Reading a minibinder interface on a CENP-V/GFA protein

A tryptophan in a loop of the target, a bacterial CENP-V/GFA domain-containing protein, lies among side chains from the second and third helices of a 92-residue minibinder. The interface continues along the binder's third helix, through the following loop and into its fourth helix.

Target sequence: MLEGTCLCGSVRWNLSSIPTSATACSCTACRRYGTLWAYGWEGEEVTLSGQTTAFVRGDSLSFNFCPACGNVSHWRGLGTNEQGKRRVAVNLRLTEPGPIENVPIRHFDGLDSWESRPDDGKCVKDMWF

Starting binder: NIHLKRVKLVKKLLKKAKKLAKVAGKKGGKKIVKKQARKILRKLIKAGVVSKDQAFLFLHAAFIELTGEEIVSMLKQFLRNALRREARLARQ

Co-folded model of the target and the binder:
């Protein structure tokens, strides 16, 4: 189990297990936020708590940040799949680096190809510093 | 009426997405699903049905750490929502 908190502590997330990858997305929003994402279904792998302000994008999802300290905590899908399950991703930068330092980076091209680049051997510790 | 043309396009693409369900669980099916989903989304952008942001945000939600079957489930729901929206606009 892994926990993340915003800078002031009022917004929290929990993952049921250490993620197997940390996703760096090149899209304009993710690049500006500087986030590393771990994914799950809300109420299953991921639980969320605390009050956030939502920045809604394209009727698809919202980026959620703590209104007090500004940390981007997670994005949350605005819709669900056919089974009513909601996709979410949490910002791994909100957790302590030790437990995840060796988790490999997934480089996802959100701008052009919409594909993950080949694994380059980099881990969270290589982008944390 | 541009929205009527868009309704016809989305209906066609939804039929394609339903056919993808048949291969999504088979070996190599995830790669096929991703390739076809990207093509569908690019066609929707070109037709003005969705923005680049809408298409990208769907991909961000659907393409990472999901099975081919889960991706198709997300894609069908995305297309149904687009169809509902375009049909509503066509009546205005």

All structures and outcomes here are computed predictions, not measurements. Each variant makes one mutation in the incumbent, the best design so far, and is ranked against it.

Glu65, in the binder's loop, hydrogen-bonds to target Ser21 and forms a salt bridge with target Arg106. How does Glu65Val fare?

Result: It ranks lower. Valine rests against target Tyr39 and Arg87, but the polar links disappear, as does a backbone hydrogen bond from binder Ile64 to target Arg87. A greasy, branched side chain may be ill suited to these polar surroundings.

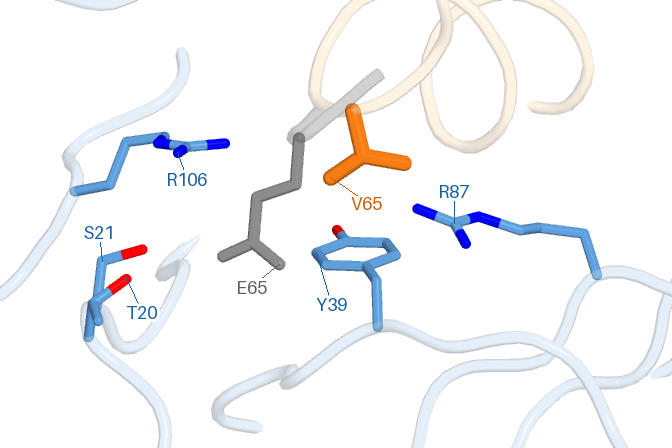
Glu65Val, with the old side chain in gray, the new one in orange, and target Ser21, Tyr39, Arg87 and Arg106 in blue. Throughout, dashed lines are the polar contacts of just the one model drawn; the text follows the consensus of the predictions, so the two can differ.

In the binder's fourth helix, Arg80 pairs with target Glu82. What does Arg80His do?

Result: The ranking hardly moves. Histidine makes no lasting contact with the target, which suggests that this salt bridge is dispensable.

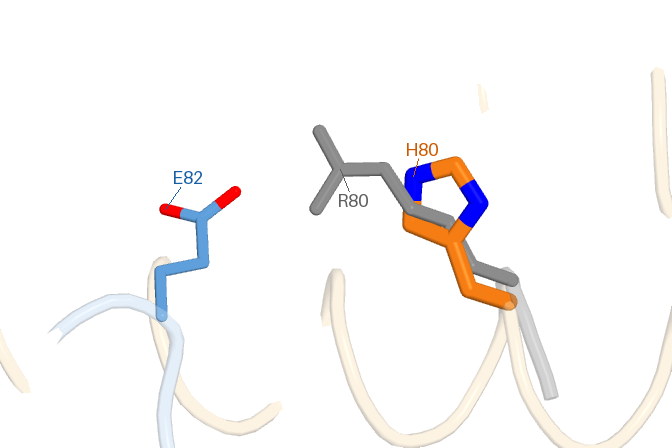
Arg80His beside target Glu82.

Phe56, in the binder's third helix, lies against target Cys27 and Gly110. What follows from Phe56Ser?

Result: This variant ranks far higher and becomes the incumbent. Serine hydrogen-bonds to target Trp114 and the backbone of target Gly110. Binder Lys52 also gains a salt bridge with target Asp112, and binder Arg38 a hydrogen bond to the backbone of target Ser113. This target loop, rich in polar groups, probably prefers a hydroxyl-bearing neighbor to a purely hydrophobic one.

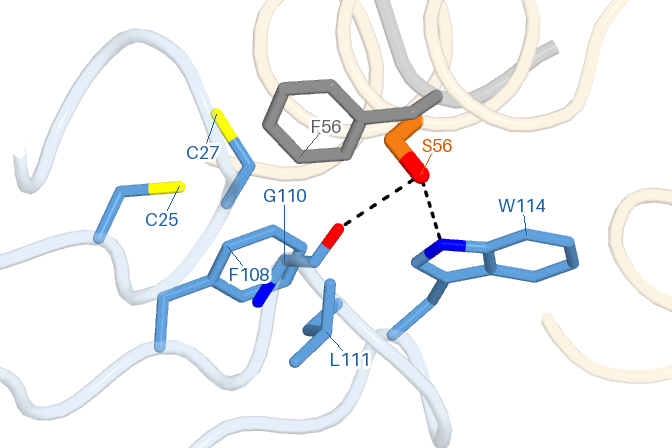
Phe56Ser with target Cys27, Gly110 and Trp114.

Leu66, in the binder's loop, nestles against target Trp41 and Arg87. Where does Leu66Gly rank?

Result: Far lower. Glycine only grazes target Arg87 and leaves Trp41 behind, while several polar links elsewhere are lost. Missing hydrophobic packing is the likely cause, perhaps compounded by a floppier loop.

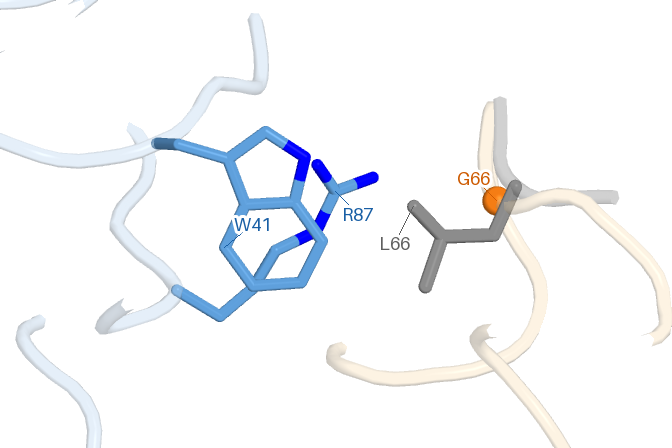
Leu66Gly with target Trp41 and Arg87.

Nearby, binder Ile64 touches target Tyr39, Arg106 and Phe108, and its backbone hydrogen-bonds to target Arg87. What is the effect of Ile64Pro?

Result: The design falls far below the incumbent. Proline keeps these contacts except the one with target Phe108. That loss may matter, as may the constraint that proline's ring places on the backbone.

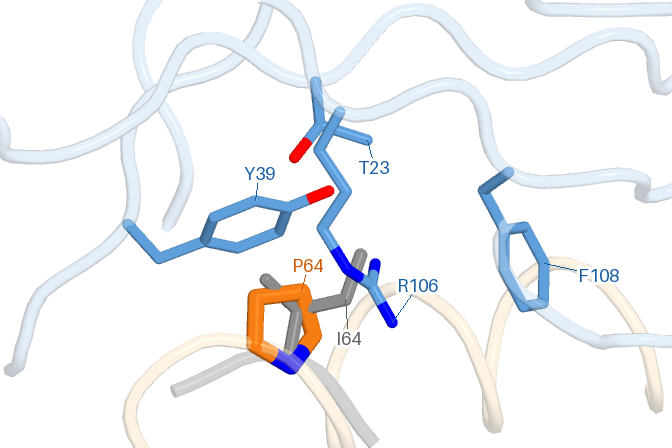
Ile64Pro among target Tyr39, Arg106 and Phe108.

Binder Leu66 has both an aromatic and a positively charged neighbor, target Trp41 and Arg87. How does Leu66Glu compare?

Result: It ranks lower, although glutamate still touches both and adds a salt bridge with target Arg87. The ion pair apparently cannot repay the cost of putting a charge where leucine covered the tryptophan ring.

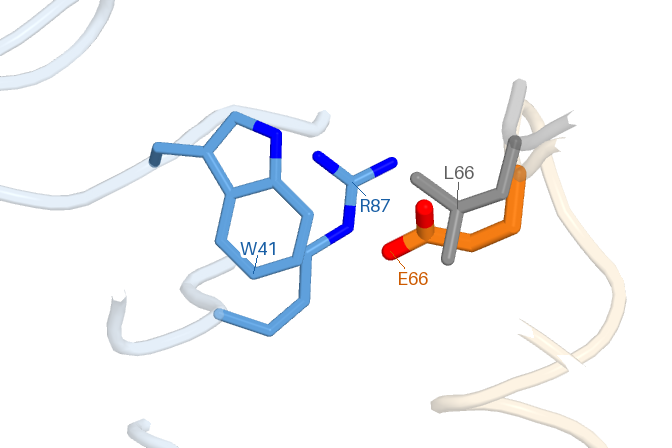
Leu66Glu beside target Trp41 and Arg87.

His60, in the binder's third helix, sits among target Cys25, Trp37, Tyr39 and Trp75 and hydrogen-bonds to the tyrosine. What happens with His60Trp?

Result: The variant ranks far lower. Tryptophan touches target Cys25 and Phe108, giving up the hydrogen bond and histidine's aromatic partners. The larger ring probably cannot fit the same pocket.

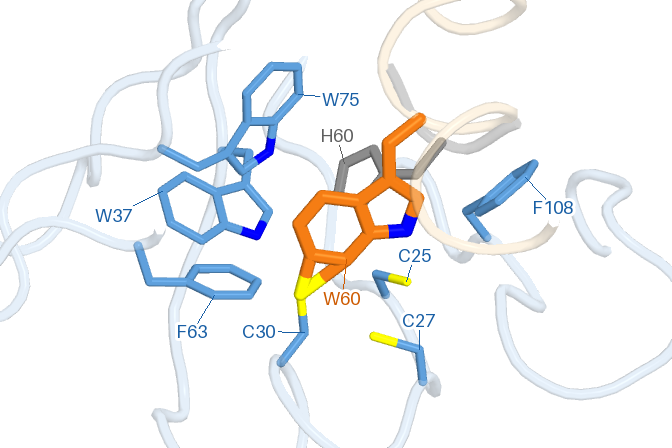
His60Trp with target Cys25, Trp37, Trp75 and Phe108.

On the same helix, binder Leu57 contacts target Arg57, Leu61 and Phe63. How does Leu57Asp rank?

Result: Higher, so it joins Phe56Ser in the incumbent. Aspartate forms a salt bridge with target Arg57 and still touches target Leu61. Binder Asp53 now meets target Thr28, and binder Gln54 trades a hydrogen bond with target Ser60 for one to the backbone of target Arg57. Matching the arginine's charge seems worth more than leucine's packing.

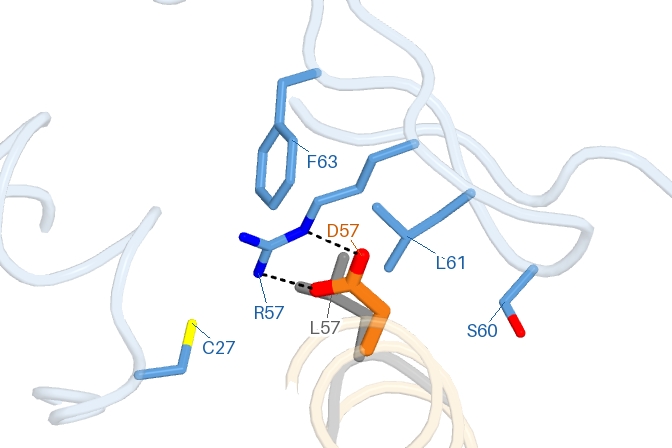
Leu57Asp with target Arg57, Leu61 and Phe63.

One helical turn along, binder Ala61 touches target Trp75. What does Ala61Arg bring?

Result: No real change in rank, and alanine stays. Arginine keeps the tryptophan contact and reaches target Ser60, hydrogen-bonding to its backbone. There seems to be room for a long side chain, but little reward.

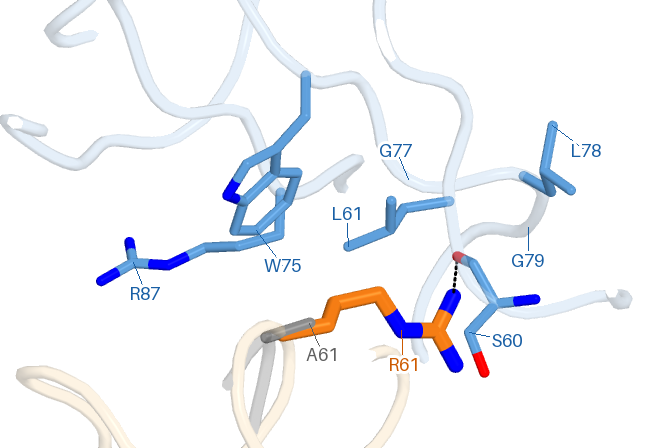
Ala61Arg near target Ser60, Leu61 and Trp75.

Ala61Thr replaces the same binder alanine, next to target Trp75, with a small, branched, polar residue. Where does it land?

Result: About level with the incumbent. Threonine touches target Ser60, Leu61 and Trp75, while binder Ser56 loses its hydrogen bond to target Trp114. Gains and losses may cancel.

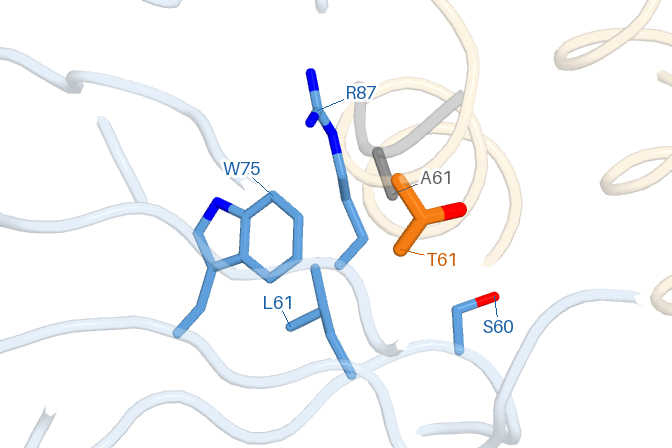
Ala61Thr with target Ser60, Leu61 and Trp75.

Binder Ser56 hydrogen-bonds to target Trp114 and the backbone of target Gly110. What comes of Ser56Tyr?

Result: The two designs rank about equally, and serine is retained. Tyrosine gives up those bonds and leans on target Cys27, Thr28 and Leu111, which may compensate. Bulk alone is thus unlikely to explain phenylalanine's poor showing. Tyrosine shares a hydroxyl with serine, but the contacts do not establish that this is why it is tolerated.

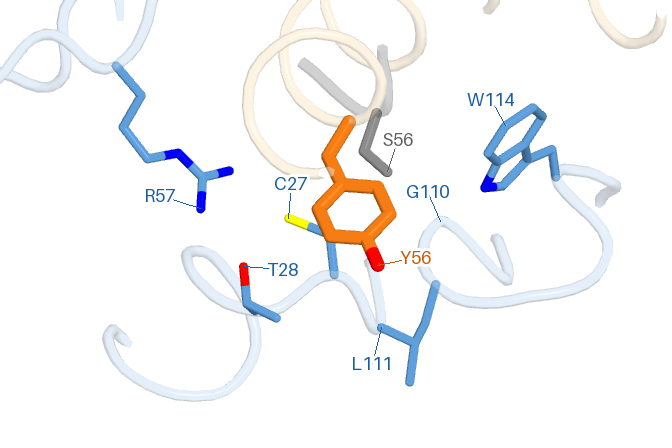
Ser56Tyr among target Cys27, Thr28, Gly110, Leu111 and Trp114.

Binder Asp57 pairs with target Arg57 and touches target Leu61. How does Asp57Tyr perform?

Result: It ranks lower. Tyrosine spreads over target Ala29, Arg57, Leu61 and Phe63, but offers the arginine a hydrogen bond in place of a salt bridge. Binder Asp53 and Gln54 also lose contacts. Negative charge again appears to count for more here than covered surface.

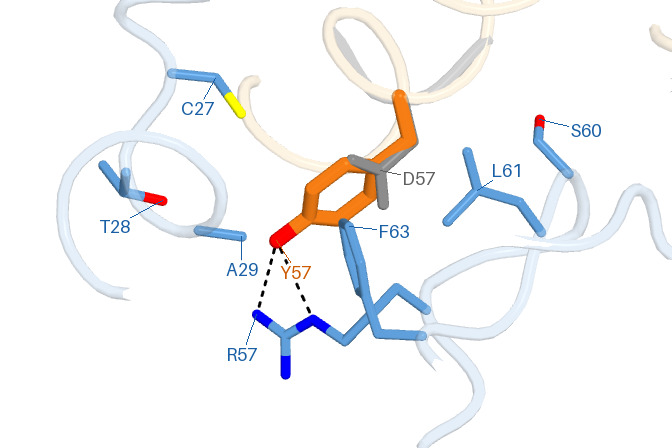
Asp57Tyr with target Ala29, Arg57, Leu61 and Phe63.

In the binder's second helix, Arg42 lies against target Trp114 and hydrogen-bonds to the backbone of target Asp112. What does Arg42Ala do?

Result: The rank is essentially unchanged, though alanine has no stable target contact. Other binder residues around the tryptophan probably suffice.

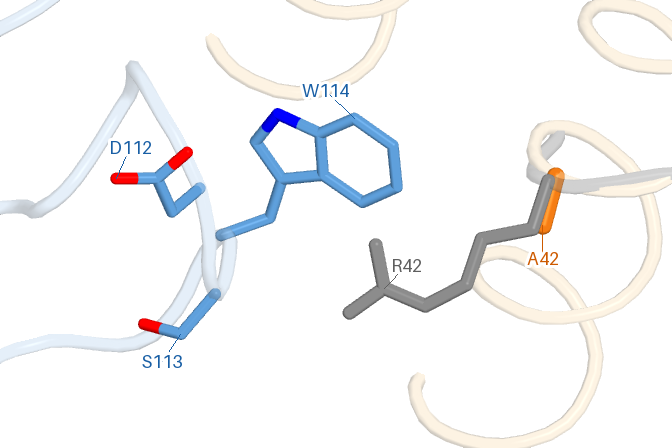
Arg42Ala near target Asp112, Ser113 and Trp114.

Binder Glu65 still links to target Ser21 and Arg106. How does Glu65Asp, with the same charge on a shorter side chain, compare?

Result: It roughly ties with the incumbent. Aspartate keeps the salt bridge to target Arg106 and drops the hydrogen bond to Ser21, which seems to contribute little.

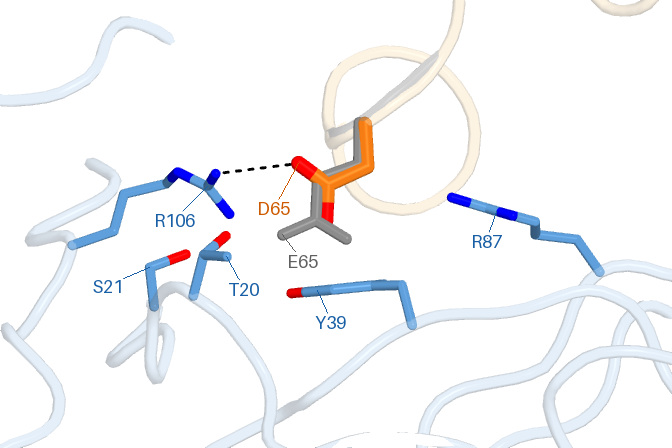
Glu65Asp with target Ser21 and Arg106.

Ile45, in the binder's second helix, also touches target Trp114. What follows from Ile45Val?

Result: The ranking holds steady. Valine makes no persistent contact, but binder Leu41 now meets the tryptophan and may stand in for it.

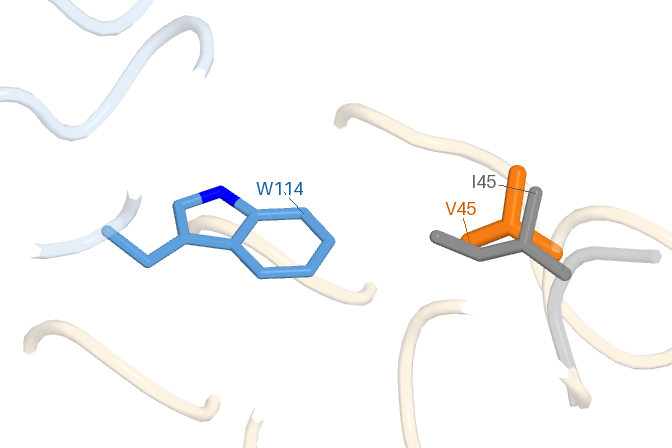
Ile45Val beside target Trp114.

Glu65Lys reverses the charge of the binder residue facing target Ser21 and Arg106. Where does this variant rank?

Result: About the same as the incumbent. Lysine loses glutamate's links but hydrogen-bonds to target Thr20 and, through its backbone, to target Arg87. Since either charge is tolerated and valine ranks lower, polarity may matter more than the salt bridge.

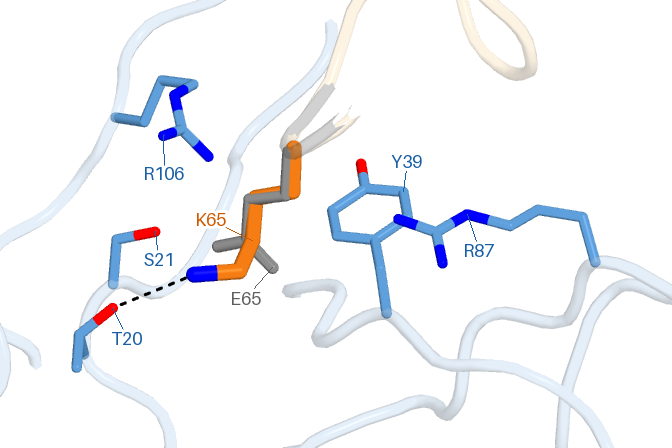
Glu65Lys with target Thr20, Ser21, Arg87 and Arg106.

The best design overall carries Phe56Ser/Leu57Asp. It ranks far higher than the start, and its interface is predicted with confidence.

Final binder: NIHLKRVKLVKKLLKKAKKLAKVAGKKGGKKIVKKQARKILRKLIKAGVVSKDQASDFLHAAFIELTGEEIVSMLKQFLRNALRREARLARQ

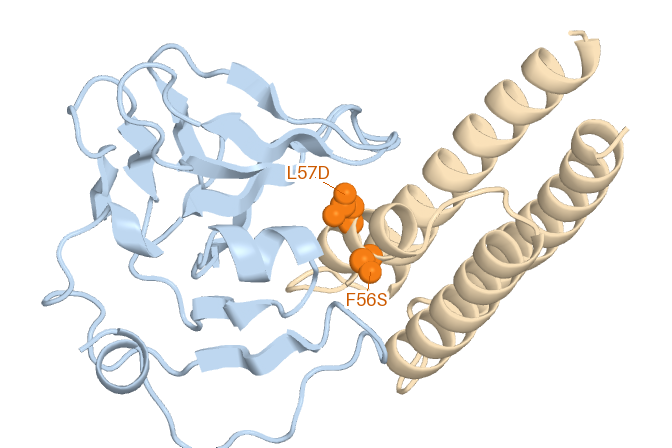
The final complex, with the target in pale blue, the binder in pale orange and the Phe56Ser/Leu57Asp side chains as orange spheres.

The predictions favor an interface carried by the binder's third helix and the loop after it. In the helix, they favor serine at 56 for hydrogen bonds to the target's Trp114 loop, though tyrosine does about as well. They also favor aspartate at 57 opposite target Arg57, and histidine at 60 in the aromatic pocket. In the loop, they favor aliphatic side chains: isoleucine at 64 against target Tyr39 and Phe108, and leucine at 66 against target Trp41.

Binder position 65 accepts either charge, and positions 42, 45, 61 and 80 tolerate the single mutations tried. The choices to avoid, by these predictions, are phenylalanine at 56, tryptophan at 60, proline at 64 and glycine at 66, and, less severely, leucine or tyrosine at 57, valine at 65 and glutamate at 66.